The target is the ACB domain-containing protein from Ceratodon purpureus, and the binder is a 70-residue minibinder.

Target sequence: MGLEDESQKMSPAVVETKEIPDSVNHADKLEEEFQKAVQEAKDIPDSIDHMDKLTLYGLFKTATVGKCNIEDPGMLNITANAKYRAWKLFEGKTKDEAKAEYITKITQIREDL
Starting binder: QSKRTHEQLVLEALFLLAEVAKELGGSSKEVYEIFRIIQILARNPNNASSRRALRRIIRILRRIIRRLRQ

Predicted complex (target, then binder):
């Protein structure tokens, strides 16, 4: 079931000043790696596969916003419709899952260049 | 290519169509007709004919993009 180690890592006084549970340290590191991947994405050429572009978009929106929070734009705009559907495709993931998958996807794309 | 789900086919078709519209400088009547067809096909996720039509649309759109960029 859970991550039982979190309660066992705490020292009374020192934990409040320096010791952070592993889950918190993981989240900070994940965020750092995610932001690095976002910067690396800027160097990816516009010629990459269209599904990779959509995957990165959907994962990014889920990683930064979470579940899709806009209404279906319908027939008003093709690009808006595609972006909306890309977000909806990945909205079931947690923010942390989307961040991890975004990092992996950026790495895979850069290795294939 | 990995086997793509119905929703992935819809997304790819829409993204390619948006690229065609961009290369043409805007959305024409023909582009909007394809958009409407894709939306109809999107409502039929369990239909093999719909997936086959989406794959055909994707092939056509990729060919058009290649020609427009040459």
């Amino acid at each position: 079931m859970g991550l039982e180690d979190e309660s066992q890592k705490m020292s009374p006084a020192v934990v409040e000043t320096k010791e952070i549970p592993d889950s918190v340290n993981h989240a900070d590191k994940l965020e750092e790696e995610f932001q690095k991947a976002v910067q690396e994405a800027k160097d990816i050429p516009d010629s990459i596969d269209h599904m990779d572009k959509l995957t990165l978009y959907g994962l990014f929106k889920t990683a930064t916003v979470g579940k899709c929070n806009i209404e279906d734009p319908g027939m008003l705009n093709i690009t808006a419709n595609a972006k909306y559907r890309a977000w909806k495709l990945f909205e079931g993931k947690t923010k942390d899952e989307a961040k991890a998958e975004y990092i992996t996807k950026i790495t895979q794309i850069r290795e294939d260049l | 290519q990995s086997k793509r789900t119905h929703e992935q086919l819809v997304l790819e078709a829409l993204f390619l169509l948006a690229e065609v519209a961009k290369e043409l400088g805007g959305s024409s009547k023909e582009v909007y007709e394809i958009f409407r067809i894709i939306q109809i096909l999107a409502r039929n996720p369990n239909n093999a004919s719909s997936r086959r039509a989406l794959r055909r649309i994707i092939r056509i759109l990729r060919r058009i993009i290649r020609r427009l960029r040459q």

Every structure and every binding effect described here is computed, not measured in a laboratory.

The first candidate carries a single mutation, E7D, on the binder's first helix. It is predicted to be neutral, so the starting design remains the baseline. E7 forms a salt bridge with the target's R85. D7 has the same charge on a shorter side chain, and it rests against L89 instead. The shorter reach probably costs the salt bridge, but that loss hardly registers in the predicted binding.

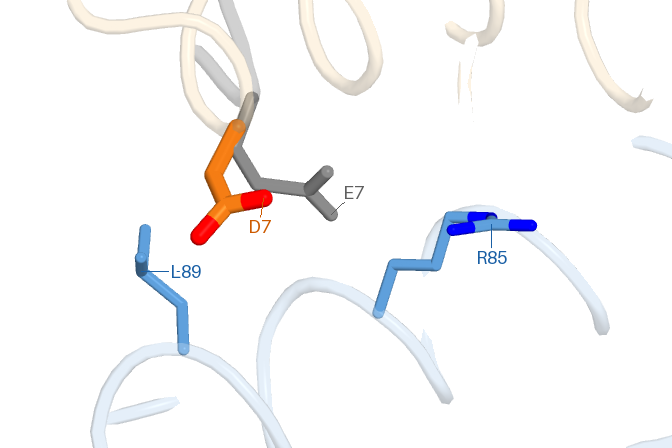
E7D beside the target's R85 and L89, with the old side chain in gray, the new one in orange and the target's residues in blue. Throughout, dashed lines are the polar contacts of just the one model drawn; only those that persist from model to model count as bonds in the text.

The second candidate combines L11K and E12D on helix 1 with R36K on helix 2. Together they are predicted to weaken binding severely, and the baseline stays. In the baseline, L11 packs against R85, A86 and L89, E12 leans on M51, and R36 only grazes M75. The new complex is not predicted with enough confidence to read its contacts. A likely factor is L11K, which puts a charge where a greasy side chain was packed, though the three mutations are not separated.

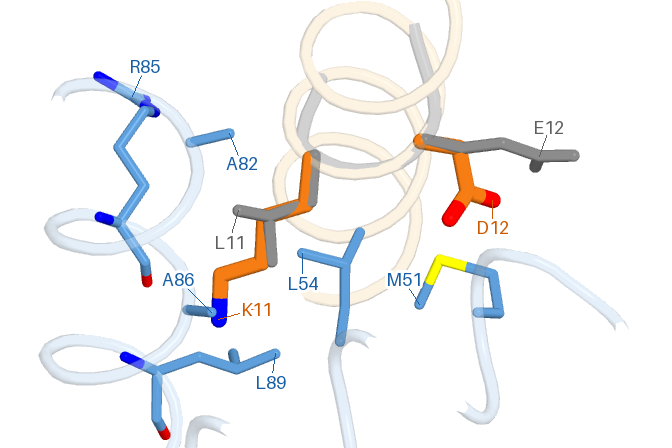
L11K and E12D laid onto the earlier design's pose, near M51, L54, A82, R85, A86 and L89 of the target.

Next is F35Y, in the middle of helix 2. This mutation is computed to be unfavorable, and the baseline is kept. F35 packs against M75, N77, I78 and N81. Y35 keeps most of that packing, loses N77, and gains a side-chain hydrogen bond to the backbone of G74. The added hydroxyl is polar, and the new hydrogen bond apparently doesn't repay the cost of placing it in this largely greasy contact.

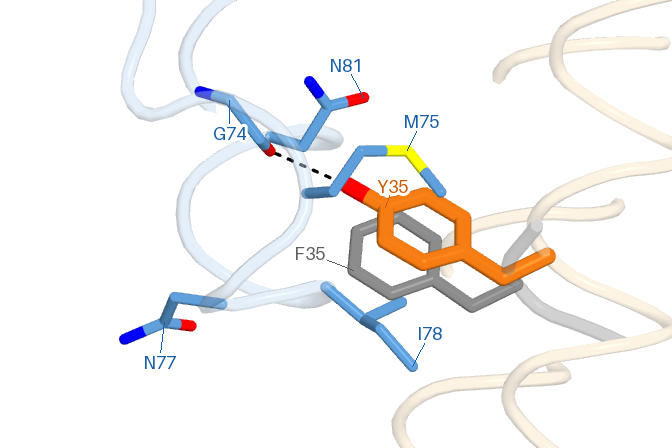
F35Y among the target's G74, M75, N77, I78 and N81.

In another candidate, A18I enlarges a small side chain on helix 1. It is predicted to strengthen binding, and it becomes the new baseline. A18 already touches I78 and T79, and I18 touches the same two residues. The benefit probably comes from isoleucine's larger greasy surface, which can fill more of the same spot.

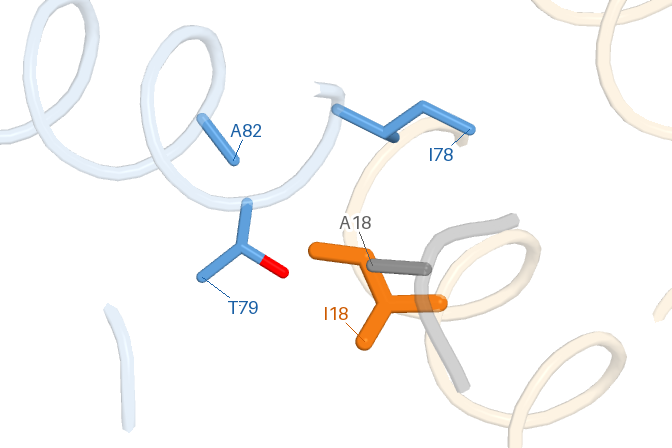
A18I facing I78, T79 and A82 of the target.

The following candidate changes three helix 1 positions at once: L14F, F15G and K22E. The set is predicted to strengthen binding by a large margin, and it is carried forward. L14 packs on A82, while F14 also reaches R85. F15 packs on H50, K53 and L54, whereas G15 makes only light contact with H50, M51 and L54. K22 has no lasting contact, but E22 hydrogen-bonds to H50 and packs on it.

Other contacts move too. V10 gains L89, and L11 gains T55 and F90, while R4 loses D49 and M51 and E7 loses its salt bridge with R85. Helix 1 may simply settle better against the target, but no single mutation can be credited.

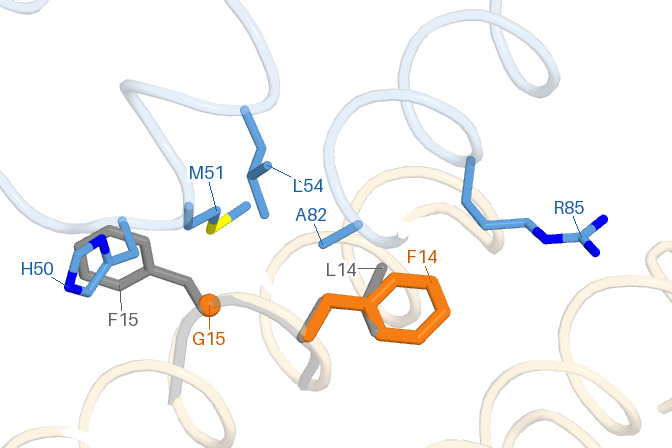
L14F and F15G, with the old binder laid onto the new pose, near H50, M51, L54, A82 and R85.

A pair comes next: E7R at the start of helix 1 and Y32L on helix 2. Together they are predicted to be advantageous, and they join the baseline. E7 was packing on F90. R7 packs on both L89 and F90 and hydrogen-bonds to the backbone of L89, despite sitting near the like-charged K93. Y32 gives up packing on M75 and I78 and a hydrogen bond to M75's backbone, and L32 merely brushes those residues. The long arginine may more than offset that loss, though the pair is never split.

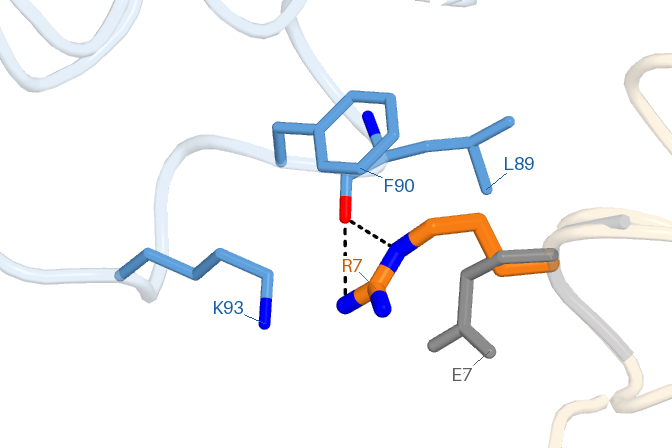
E7R near the target's L89, F90 and K93.

Three helix 2 mutations follow: Q39N, I40R and R43E. As a set they are computed to make no real difference, and the baseline stands. Q39 hydrogen-bonds to N81, and N39 bonds to both N81 and R85. Position 40 has no lasting contact before or after. R43 sits uncomfortably close to R85, another positive charge, while E43 forms a salt bridge with it. On paper these contacts look better, and they don't explain why the predicted binding fails to improve.

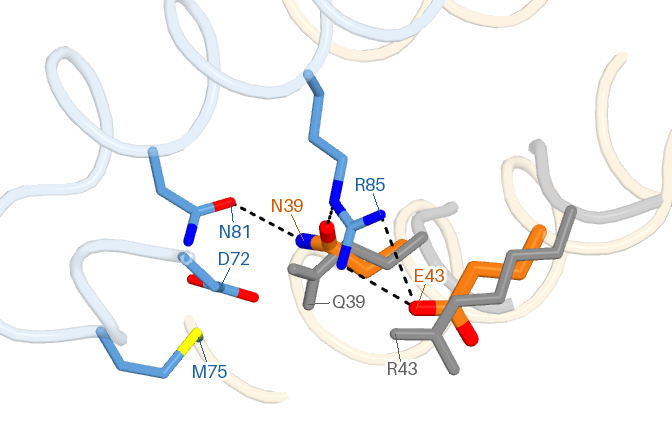
Q39N and R43E near D72, M75, N81 and R85 of the target.

The next candidate keeps R43E but pairs it with Q8E on helix 1. This combination is predicted to be tolerated, with no gain, so the baseline doesn't change. E8 packs on M51 just as Q8 does. E43 again forms a salt bridge with R85, while Q39 shifts from its hydrogen bond with N81 to packing on R85. One contact may be paying for the other.

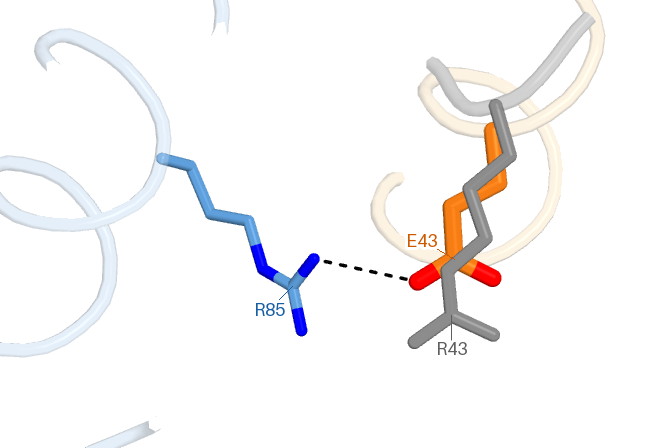
R43E facing the target's R85.

I18D returns to a position already in the baseline as isoleucine. Alone, it is predicted to be severely damaging, and it is dropped. I18 now packs on H50. D18 hydrogen-bonds to H50, to T79 and to T79's backbone, and it packs on I78 and T79. Meanwhile, R7 loses its bond to L89's backbone and E22 loses H50. A charged side chain is probably a poor substitute for a greasy one here, even with new hydrogen bonds.

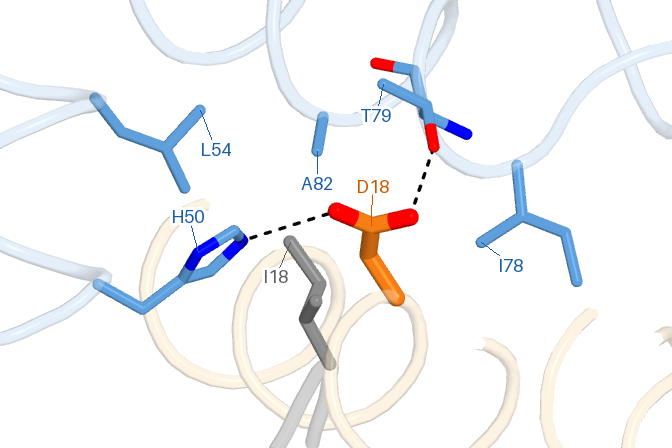
I18D surrounded by H50, L54, I78, T79 and A82 of the target.

Another trio joins F14L and I18G on helix 1 to Q39I on helix 2. It is predicted to weaken binding drastically, and the baseline holds. The mutations replace a ring that packs on A82 and R85, an isoleucine that packs on H50, and a glutamine that hydrogen-bonds to N81. The new pose is too uncertain to interpret. I18G removes an entire greasy side chain, which may contribute, but the trio can't be untangled.

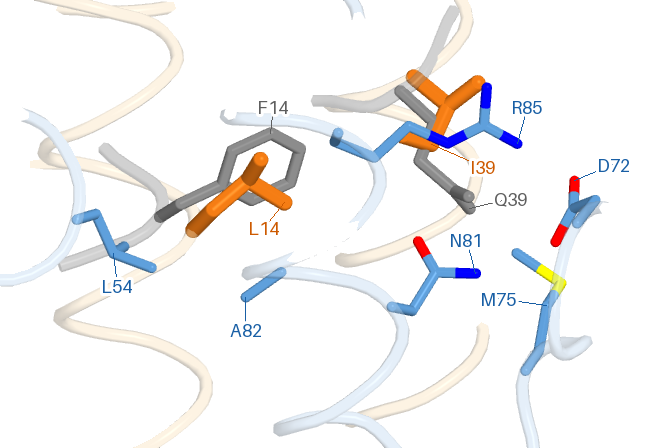
Q39I and F14L, with L54, D72, M75, N81, A82 and R85 of the target.

E12D and E19L, both on helix 1, make up the following candidate. The pair is predicted to be neutral, and the baseline remains. D12 still packs on M51 as E12 does, and position 19 stays at the fringe near H50 with either residue. With so little altered at the interface, a flat result is unsurprising.

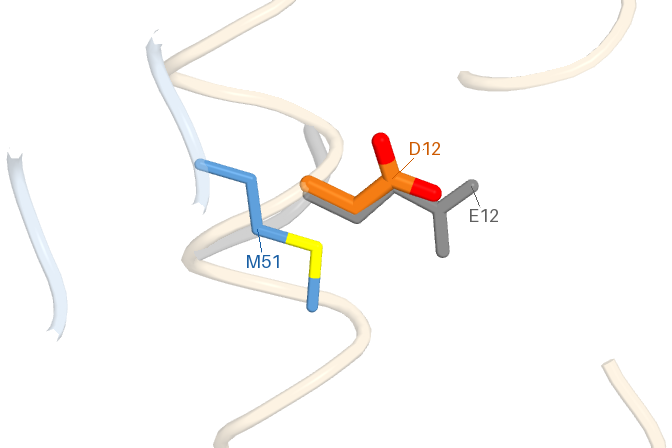
E12D beside the target's M51.

R7V on helix 1 is then combined with Q39Y on helix 2. Predicted binding stays about the same, so neither is adopted. V7 keeps the packing on L89 and F90 but loses arginine's hydrogen bond to L89's backbone. Y39 exchanges the hydrogen bond with N81 for one with D72, and packs on D72, M75 and N81. The larger aromatic contact may balance what is lost at position 7.

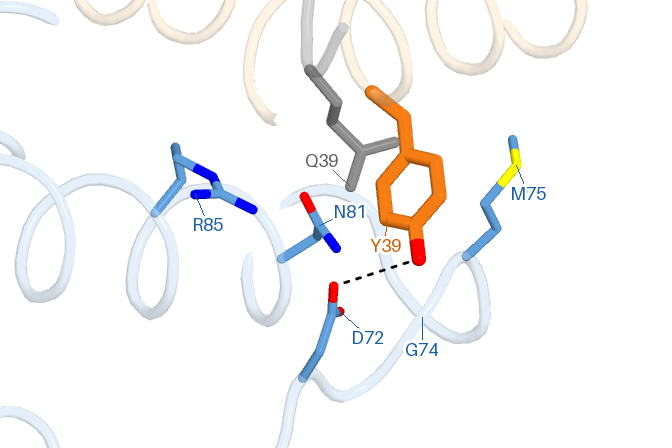
Q39Y among D72, G74, M75, N81 and R85 of the target.

A21V adds a little bulk on helix 1. It is computed to be neither favorable nor unfavorable, and the baseline is unchanged. Both alanine and valine only skim I78. Small shifts occur elsewhere: L17 gains I78, L11 loses T55, and F35 loses A82. The extra bulk seems to find little to press against.

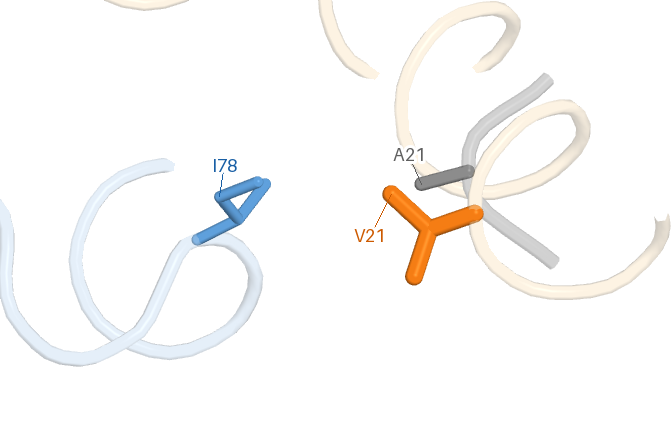
A21V next to the target's I78.

F14L, seen earlier within a trio, now stands alone. It is predicted to be tolerated without improvement, and the baseline keeps F14. Leucine packs on A82 and R85, just as phenylalanine does. A greasy side chain of either shape appears to serve here, so the aromatic ring itself doesn't seem essential.

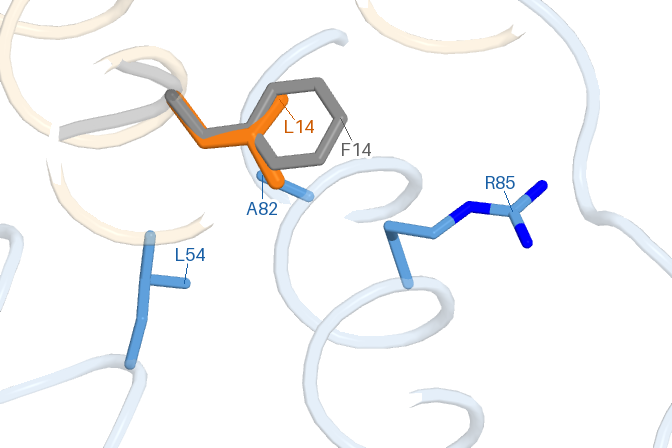
F14L near L54, A82 and R85 of the target.

I18T is paired with E22F, both on helix 1. The two are predicted to be highly damaging together, and the baseline stays. I18 packs on H50, and E22 both packs on and hydrogen-bonds to that same histidine. No trustworthy pose emerges for the new pair. The mutations trade a greasy residue for a more polar one and a charged residue for a greasy ring, which may disrupt the H50 region, though their shares are unknown.

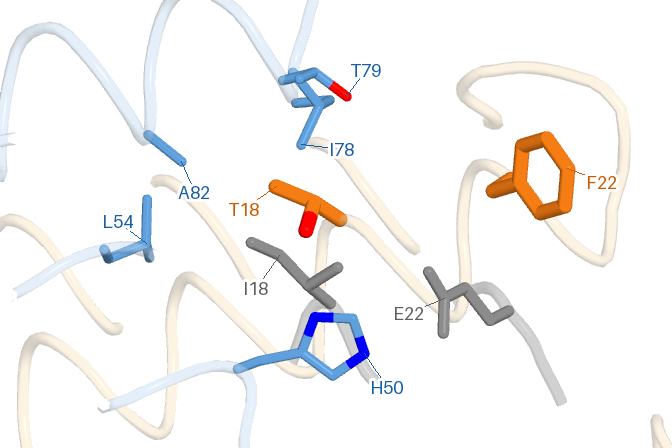
I18T and E22F near H50, L54, I78, T79 and A82 of the target.

Three helix 1 mutations arrive together: R7Y, Q8E and F14W. They are predicted to weaken binding, and none is kept. Y7 still packs on L89 and F90 but lacks arginine's hydrogen bond to L89's backbone. E8 holds M51 as before, and W14 extends its packing from A82 and R85 to L89. The lost hydrogen bond may matter, yet the contacts don't settle which change is responsible.

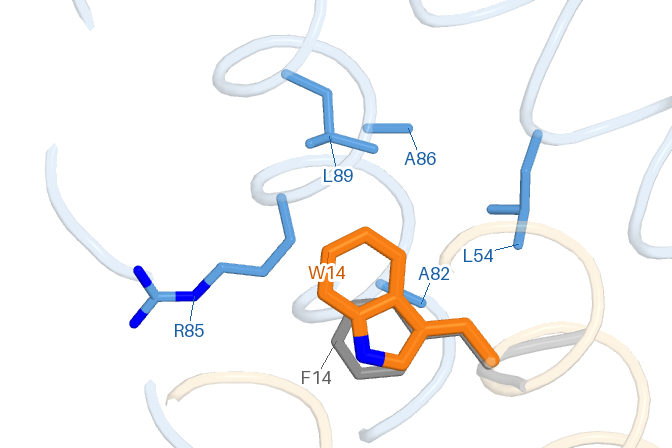
F14W with L54, A82, R85, A86 and L89 of the target.

G15Y places a large side chain on helix 1 where the baseline has none. By itself it is predicted to be severely damaging, and the baseline is retained. G15 lies lightly against H50, M51 and L54. With Y15, the complex can't be modelled confidently. The bulky ring probably doesn't fit where the helix now sits so close to the target.

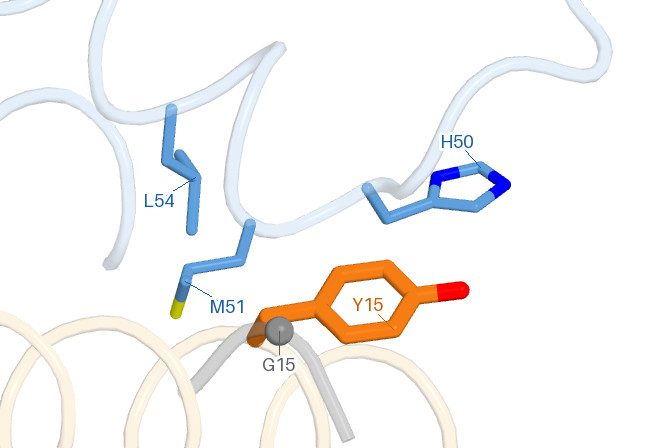
G15Y beside H50, M51 and L54 of the target.

The best design overall is therefore the baseline completed by E7R and Y32L, which also carries A18I, L14F, F15G and K22E. It is predicted to bind far more strongly than the starting design.

Best binder: QSKRTHRQLVLEAFGLLIEVAEELGGSSKEVLEIFRIIQILARNPNNASSRRALRRIIRILRRIIRRLRQ

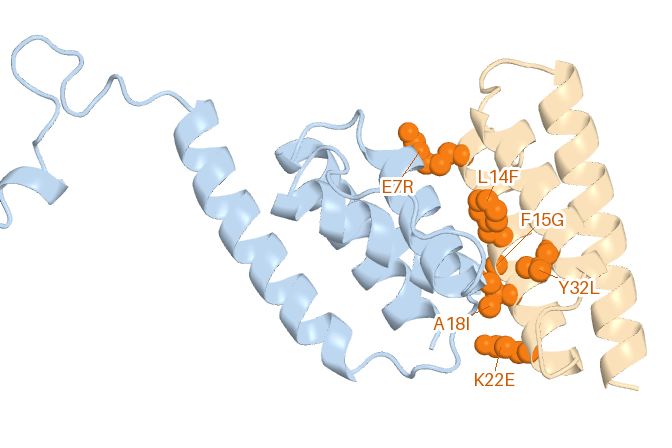
The whole complex, with the target in pale blue, the binder in pale orange, and the side chains that differ from the start shown as orange spheres.

For this target, the predictions favor a mostly greasy first helix. Position 11 packs on L54, T55, A86, L89 and F90, and leucine suits it; a lysine there appears only in a candidate that fares badly. Position 18 has the clearest preference: isoleucine beats alanine, aspartate alone is severely damaging, and glycine and threonine appear only in failing combinations. Position 14 accepts leucine or phenylalanine against A82 and R85.

Position 15 is best left as glycine in the final pose, since tyrosine is predicted to be very costly there. Glutamate at position 22 offers H50 a hydrogen bond, although its own contribution is never isolated. At position 7, a long arginine can pack on L89 and F90 and bond to L89's backbone, but other residues are tolerated, so this preference is softer.

On helix 2, position 35 calls for phenylalanine against M75, I78, N81 and A82, and even tyrosine's one extra hydroxyl is predicted to hurt. Position 39 is more flexible, with asparagine and tyrosine both tolerated alongside other mutations. At position 43, glutamate answers the positive charge of R85, but no candidate containing it is predicted to gain.

The main things to avoid are polar or charged replacements at the greasy contacts, and bulk at position 15. A new hydrogen bond or salt bridge is no guarantee of better predicted binding, especially when it replaces good packing.